The target is a bacterial phosphoribosyl-AMP cyclohydrolase.

Target sequence: MEFVNQLKFNEQGLIPAIIQEQSTGRVLMMAWMNRESLIKTIETGKTWFWSRSRKKLWMKGETSGHVQIVKNIAFDCDADTLLIQVEQIGPACHEGYKSCFFRSLGPDGKNLTITEERMVNPKDVYGQ

Starting minibinder sequence: GGGGANMSFEERQAELRRLTNLFMEYHPELKKQNKSESPEVRALLEEVREALRKVDLFDPKAFAEQAAKLKAALAKIKAILAAQ

The two are predicted to dock like this:
């Protein structure tokens, strides 16, 4: 409660959360939280997010089992961005990659590469 | 059962990890065996989803309740995968 009151949510009542795997330092994903999803994250020890398009809370991994166990919650100097360190069960990306940031633009500014191997086939986990 | 509420925080984290790893093992197998569309399996998958949403690492009694539901659903899924 006290922690949440220090944060600066935007005009839609949202704050971006950067999710980092604690053991490797790898950034896994970014998603939006509102006050309620952040409180559920703090209270349950598992990440909860707000879907702007579906206007619903959702728990990361509720369909797949790819749960994110909270290890630490920090915020930036302006208090308008969260950094949440987690233990990631399975891949974070619904495309089956460890990180949602699996495509990279090369130093030539032209070529995209997939920089990770797919851990799971999304058709086997998320259905059709 | 009765001992589940006495688990430490670390033990609850490990148990959640174990149960989610089982789900990650079983869930794709349902699709591969063409068993994912039955009403029974769909209901079991929803039971898994609801238990995962409700499990609370900071409430030992709530954790024990949801972990038990998750275990029961996963056991039924395992039996379905082993059938035929």

Every structure and binding outcome here comes from prediction, and nothing was measured.

## Variant 1: R17M

R17M was computed to be unfavorable. In the starting design, Arg17 on the binder's first helix formed a salt bridge with the target's Glu87 and lay against its Ile89. With methionine there, the complex could not be modelled with confidence. Methionine offers a long, flexible chain but no charge, so losing the salt bridge is a likely cause.

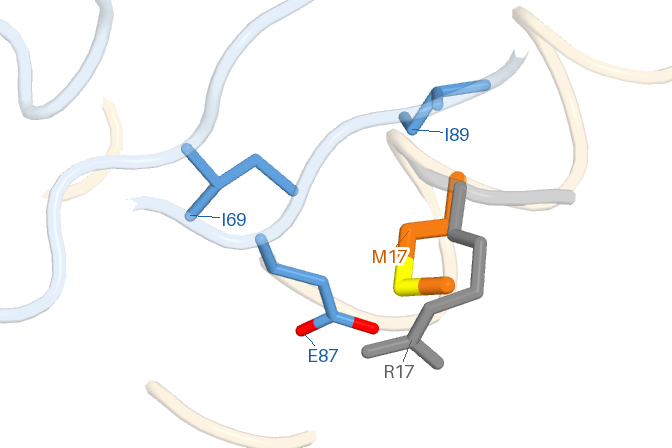
R17M near the target's Ile69, Glu87 and Ile89, with the old side chain in gray, the new one in orange and target residues in blue. These views use one predicted model apiece and draw its polar contacts as dashes; a bond that most other predictions lack is treated as absent in the text.

## Variant 2: R53W

The swap R53W, in the binder's second helix, was computed to be unfavorable. Arg53 had rested against the target's Trp48 and Glu62, pairing its charge with the latter. The tryptophan variant had no reliable placement on the target. An indole ring might suit an aromatic neighbor, but it is rigid and cannot complement a carboxylate as arginine does.

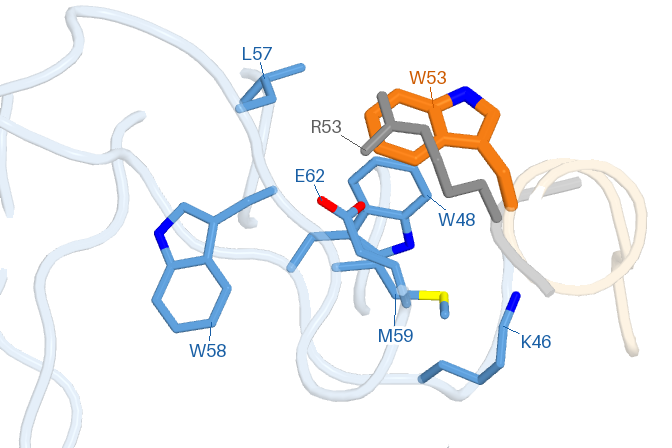
R53W with the target's Lys46, Trp48, Trp58 and Glu62.

## Variant 3: R17H

For R17H, the computed effect was unfavorable. The binder gave up the arginine that met the target's Glu87 and Ile89, and its docking became uncertain. Histidine is shorter and mostly uncharged at neutral pH. Taken with the methionine result, this suggests that the position needs both reach and a dependable positive charge.

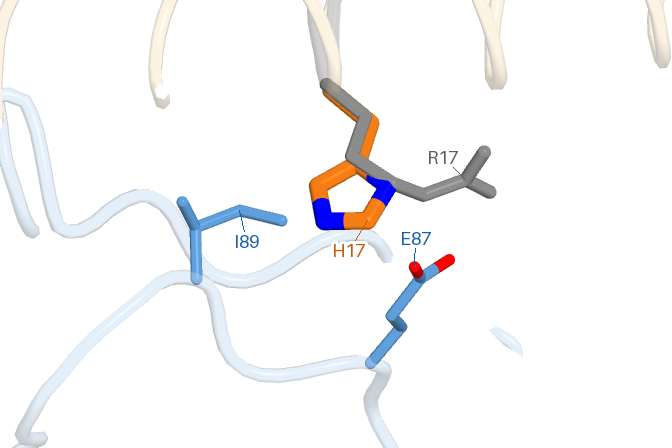
R17H beside the target's Glu87 and Ile89.

## Variant 4: L52W

L52W was computed to be an unfavorable change. Leu52, late in the binder's second helix, had hydrogen-bonded to the target's Lys46 through its backbone, and the variant gave no trustworthy complex. Tryptophan has the same backbone groups, so that contact alone does not explain the result. The larger ring may have crowded the interface or disturbed the helix.

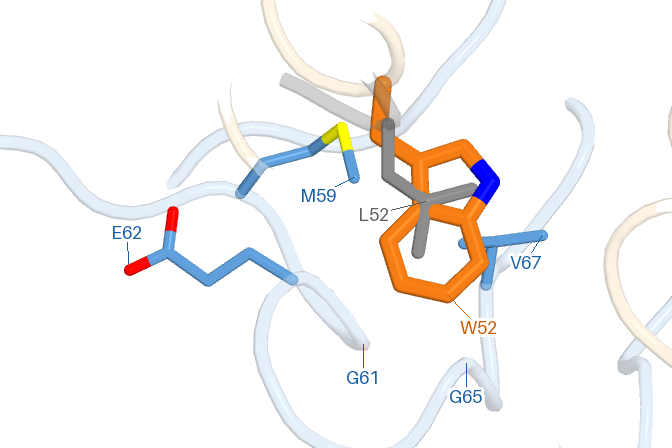
L52W near the target's Met59, Gly61, Glu62, Gly65 and Val67.

## Variant 5: F23S

Making F23S was computed to be unfavorable. Phe23, on the binder's first helix, had covered Ser64 and Gly65 in a target loop. With serine, the prediction did not settle on a binding arrangement. Such small target residues leave their backbone exposed for a flat ring to lie on, and serine probably covered too little of it.

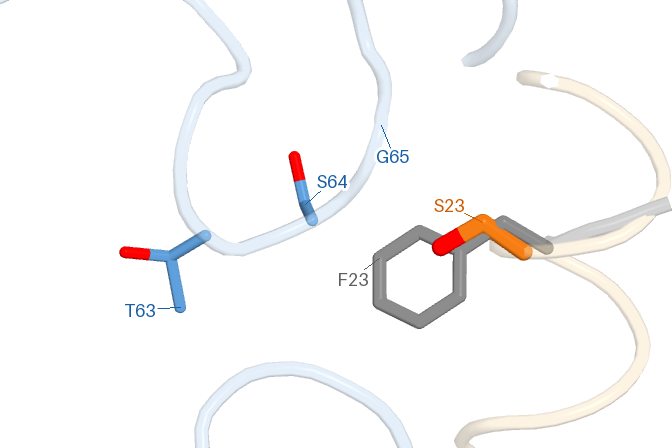
F23S, laid onto the earlier design's pose, with the target's Thr63, Ser64 and Gly65.

## Variant 6: K31R

K31R was computed to be essentially neutral. The binder's Lys31 had only grazed the target's Lys123, Asp124, Gly127 and Gln128. Arginine engaged more closely, hydrogen-bonding to the Lys123 backbone and touching Asp124 and Gly127. These contacts with the target's C-terminal end brought no clear predicted gain, perhaps because they were exposed to competing water. The swap was not kept.

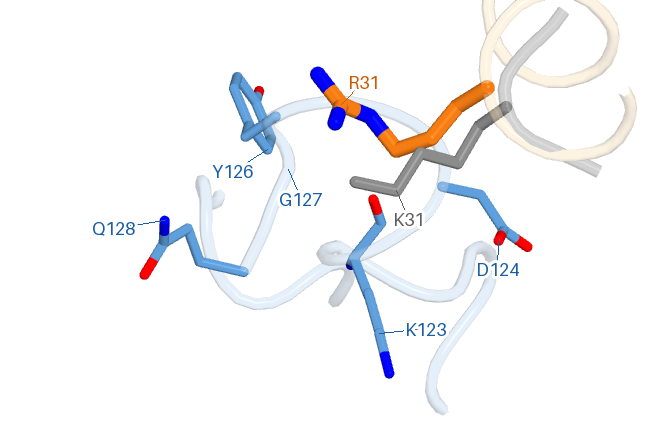
K31R alongside the target's Lys123, Asp124, Gly127 and Gln128.

## Variant 7: F58S

The computed outcome of F58S was little changed from the working design. Phe58, in the loop after the binder's second helix, had lain across the target's Glu43, Thr44 and Gly45. Serine traded that coverage for a hydrogen bond to the Glu43 backbone. Elsewhere, the binder's Lys32 reached the target's Asp124, while Arg53 lost its close packing with Glu62. The aromatic ring appeared dispensable, but the starting sequence remained the working design.

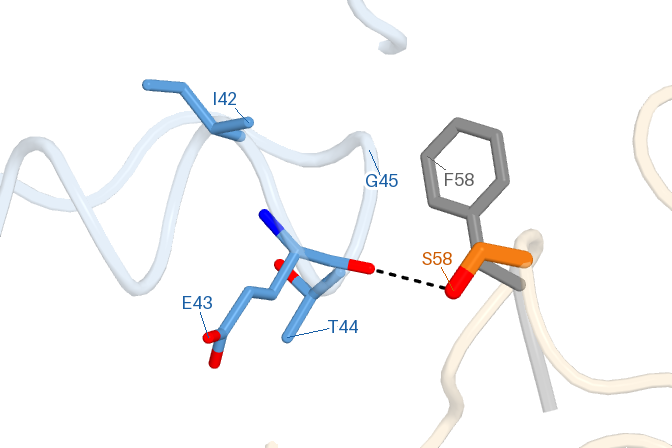
F58S next to the target's Ile42, Glu43, Thr44 and Gly45.

## Variant 8: L57I

L57I was computed to be unfavorable. The binder's loop residue Leu57 had made a backbone-to-backbone hydrogen bond with the target's Thr44 and nestled against Gly45. The isoleucine variant could not be positioned reliably. The two side chains are equal in size, but isoleucine branches next to the backbone, which may have spoiled the close approach that this bond requires.

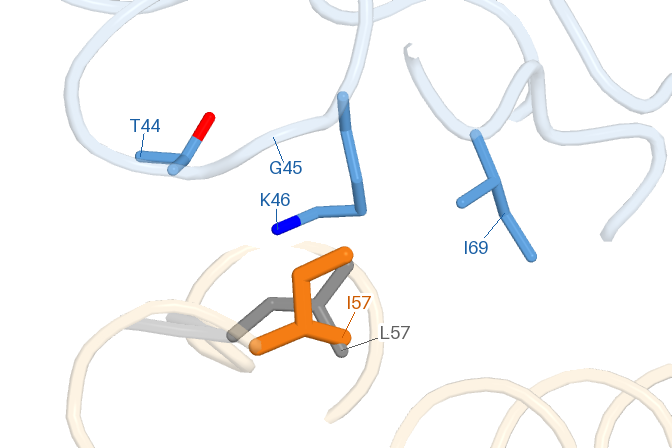
L57I with the target's Thr44, Gly45, Lys46 and Ile69.

## Variant 9: F23N

An unfavorable effect was computed for F23N. Asparagine replaced the binder ring that covered the target's Ser64 and Gly65, and the modelled complex became doubtful. Although larger than serine and able to hydrogen-bond, it did not substitute for phenylalanine either. Both results point to a need for a broad, nonpolar face against this loop.

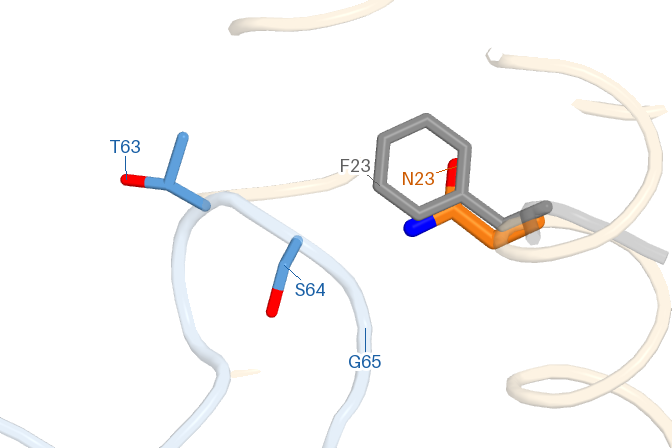
F23N facing the target's Thr63, Ser64 and Gly65.

## Variant 10: P28V

Swapping in valine with P28V was computed to be unfavorable. Pro28, in the binder's first helix, had touched the target's Asp124, and no dependable binding geometry emerged without it. That contact says little about why. Proline restricts the backbone and tends to bend a helix, so its contribution may have been to the binder's local shape.

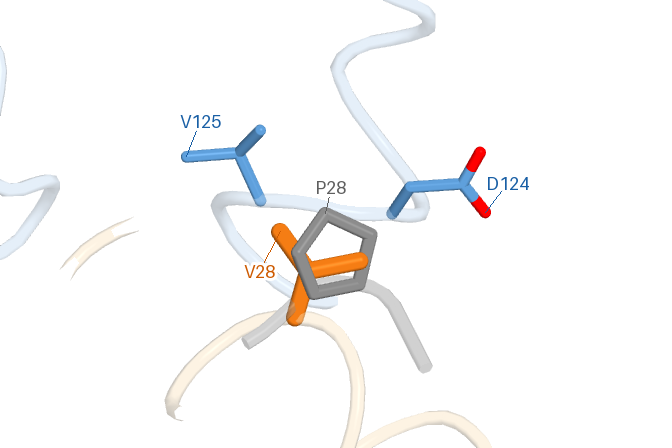
P28V close to the target's Asp124 and Val125.

## Variant 11: F58K

F58K was computed to be favorable. In place of phenylalanine's contact with the target's Glu43, Thr44 and Gly45, the binder's lysine made a hydrogen bond to the backbone of Ile42. The binder's Gln13 also gained a hydrogen bond to the target's Lys71.

Ile42 lies near the end of a target helix, where exposed carbonyls can welcome a positive donor. Serine had found a backbone partner without a net benefit, so lysine's reach or charge may have mattered, as may the new Gln13 bond. This variant became the working design.

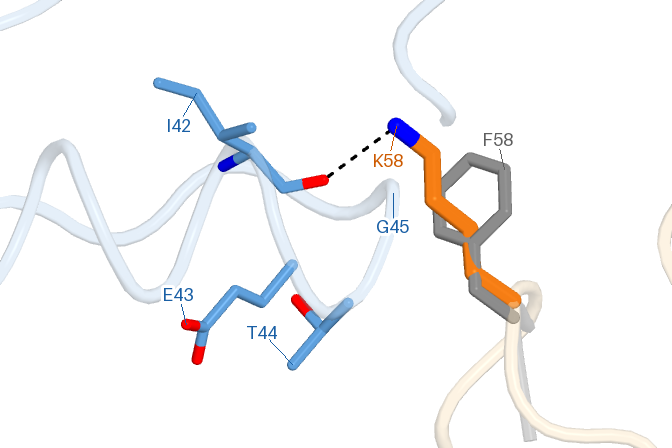
F58K by the target's Ile42, Glu43, Thr44 and Gly45.

## Variant 12: T20Y

T20Y was computed to be strongly unfavorable. Thr20, on the binder's first helix, had sat against the target's Val67, and tyrosine left the binder without a credible docked position. Position 20 lies on the same helical face as Arg17 and Met24, so a large ring there could have held the whole face away from the target.

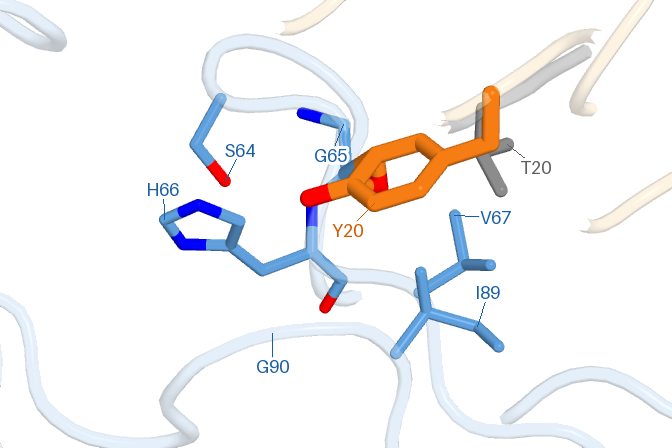
T20Y among the target's Gly65, His66, Val67, Ile89 and Gly90.

## Variant 13: T20S

The swap T20S was computed to be favorable. The binder's threonine had touched the target's Val67, whereas serine touched Ile89. Along the same helix, Phe23 gained contact with the target's Thr63, His27 hydrogen-bonded to the Thr63 backbone, and Lys32 met Asp124, while Leu16 lost contact with Lys46.

Removing a methyl group apparently let the helix settle differently against the target loop, which fits the idea that space here is tight. The working design now carried T20S+F58K.

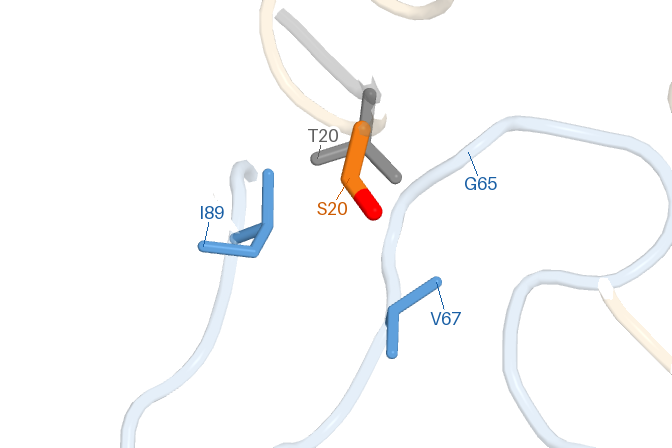
T20S with the target's Gly65, Val67 and Ile89.

## Variant 14: Q33Y

Q33Y was computed to make no real difference. Neither glutamine nor tyrosine at this position in the binder's first helix held a lasting contact with the target. Nearby, the binder's Lys31 picked up contact with the target's Gly127, and Lys32 lost its packing and salt bridge with Asp124. As with K31R, rearranging this edge of the interface seemed to matter little, and the swap was dropped.

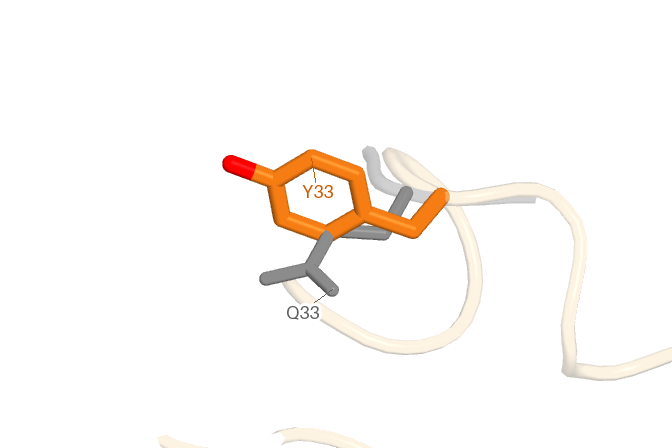
Q33Y, with no target residue close enough to be drawn.

## Variant 15: D56N

For D56N, the computed effect was favorable. The binder's loop residue Asp56 had leaned on the target's Thr44. Asparagine preserved that contact and added a hydrogen bond to the Glu43 backbone. The amide keeps roughly the same shape while supplying a donor and removing a negative charge near an acidic residue, and either could have helped. The swap joined T20S+F58K in the working design.

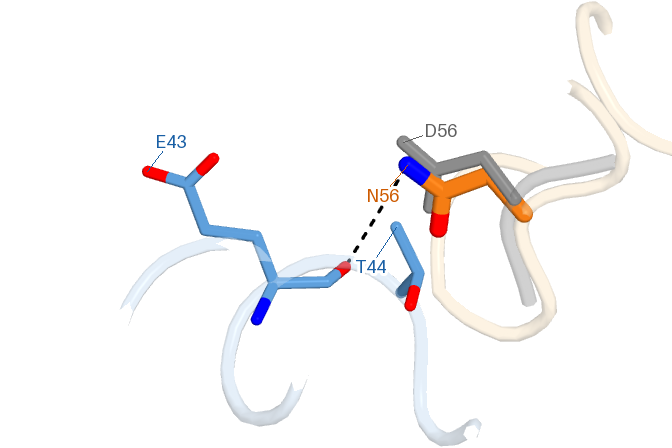
D56N beside the target's Glu43 and Thr44.

## Variant 16: S20N

S20N was computed to be markedly unfavorable. The binder's Ser20 had contacted the target's Ile89, and asparagine touched both Ile89 and Val67. The binder's Met24 also shifted from the target's Gly90 to Ile89. Wider contact therefore did not mean a better design. A larger polar amide against these nonpolar side chains probably shed water without finding a hydrogen-bond partner, and may have nudged the helix out of place.

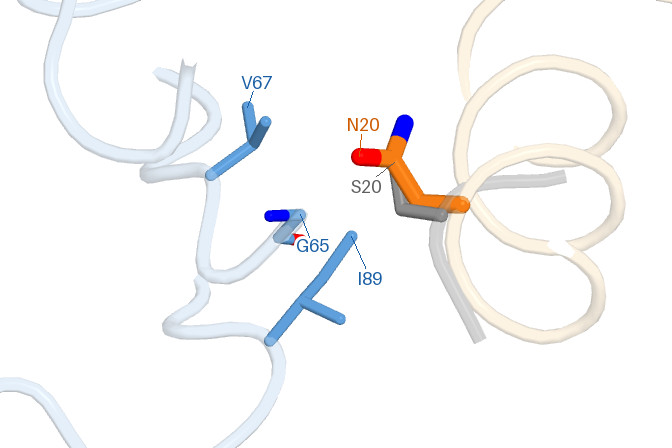
S20N near the target's Gly65, Val67 and Ile89.

## Variant 17: S20Q

With S20Q, the computed result was highly unfavorable. Glutamine replaced the binder's small serine next to the target's Ile89, and no convincing complex was obtained. Its extra length and flexibility evidently offered no way around the crowding. Tyrosine, asparagine and glutamine had all fared much worse, while serine improved on threonine, a pattern most simply explained by a size limit. Ser20 stayed in the working design.

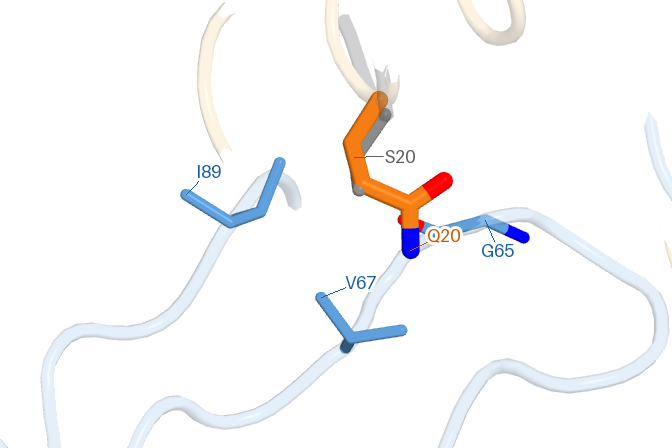
S20Q alongside the target's Gly65, Val67 and Ile89.

## Variant 18: M24R

M24R was computed to be favorable. Met24, on the binder's first helix, had lain against the target's His66 and Gly90. Arginine retained those contacts and extended to Gly65, while the binder's Leu52 gained contact with the target's Glu62. No salt bridge appeared for the new arginine, so the benefit may have come from its long chain and flat guanidinium group fitting over these glycine-containing loops. The swap was carried forward.

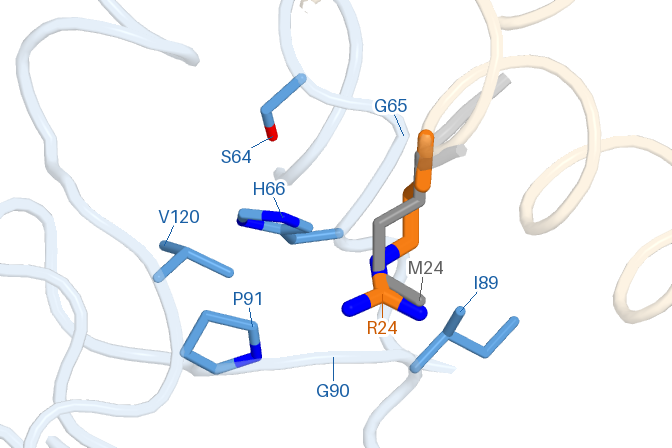
M24R with the target's Gly65, His66, Ile89, Gly90 and Pro91.

## What the predictions favor

The best design overall was T20S+M24R+D56N+F58K. It was computed to be far more favorable than the start, and its interface was modelled with confidence.

Final sequence: GGGGANMSFEERQAELRRLSNLFREYHPELKKQNKSESPEVRALLEEVREALRKVNLKDPKAFAEQAAKLKAALAKIKAILAAQ

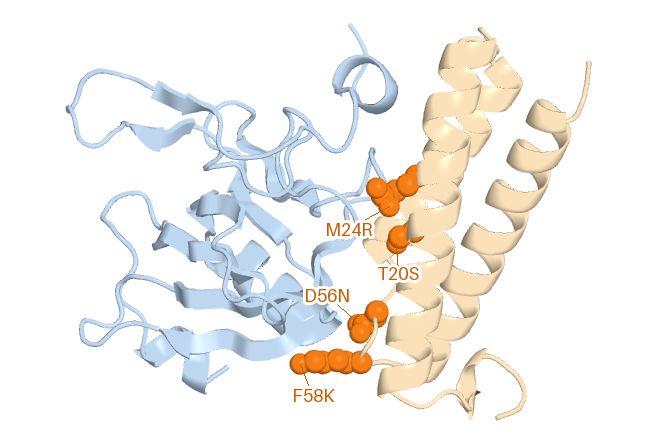
The whole final complex, with the target in pale blue, the binder in pale orange and the side chains that differ from the start as orange spheres.

Along the binder's first helix, the predictions favored arginine at 17 to pair with the target's Glu87, a small serine at 20 beside Ile89, phenylalanine at 23 over Thr63, Ser64 and Gly65, and arginine at 24 across Gly65, His66 and Gly90. Pro28 was preferred to valine. The binder's Gln13 and His27 hydrogen-bonded to the target's Lys71 and Thr63 backbone, respectively, though neither was varied.

On the second helix, the binder's Arg49 and Arg53 formed salt bridges with the target's Glu62. Arg49, which was untested, also sat near the like charge of the target's Lys56. Backbone groups of the binder's Leu52, Arg53 and Val55 bonded to the target's Lys46, and that of Leu57 to Thr44. In the binder's loop, the predictions favored neutral asparagine at 56, leucine at 57 and lysine at 58, reaching the target's Ile42 backbone. Asn56 still touched Thr44 in the final model, but its bond to Glu43 was no longer evident.

The computed results argued against removing the charge at binder positions 17 or 53, enlarging 20 or 52, putting small polar residues at 23, or branching next to the backbone at 57. Swaps at 31 and 33 offered no clear gain. Overall, this target was predicted to favor positive side chains at its Glu87 and Glu62, broad contact over its glycine-containing loops, and a close backbone fit from Ile42 to Lys46.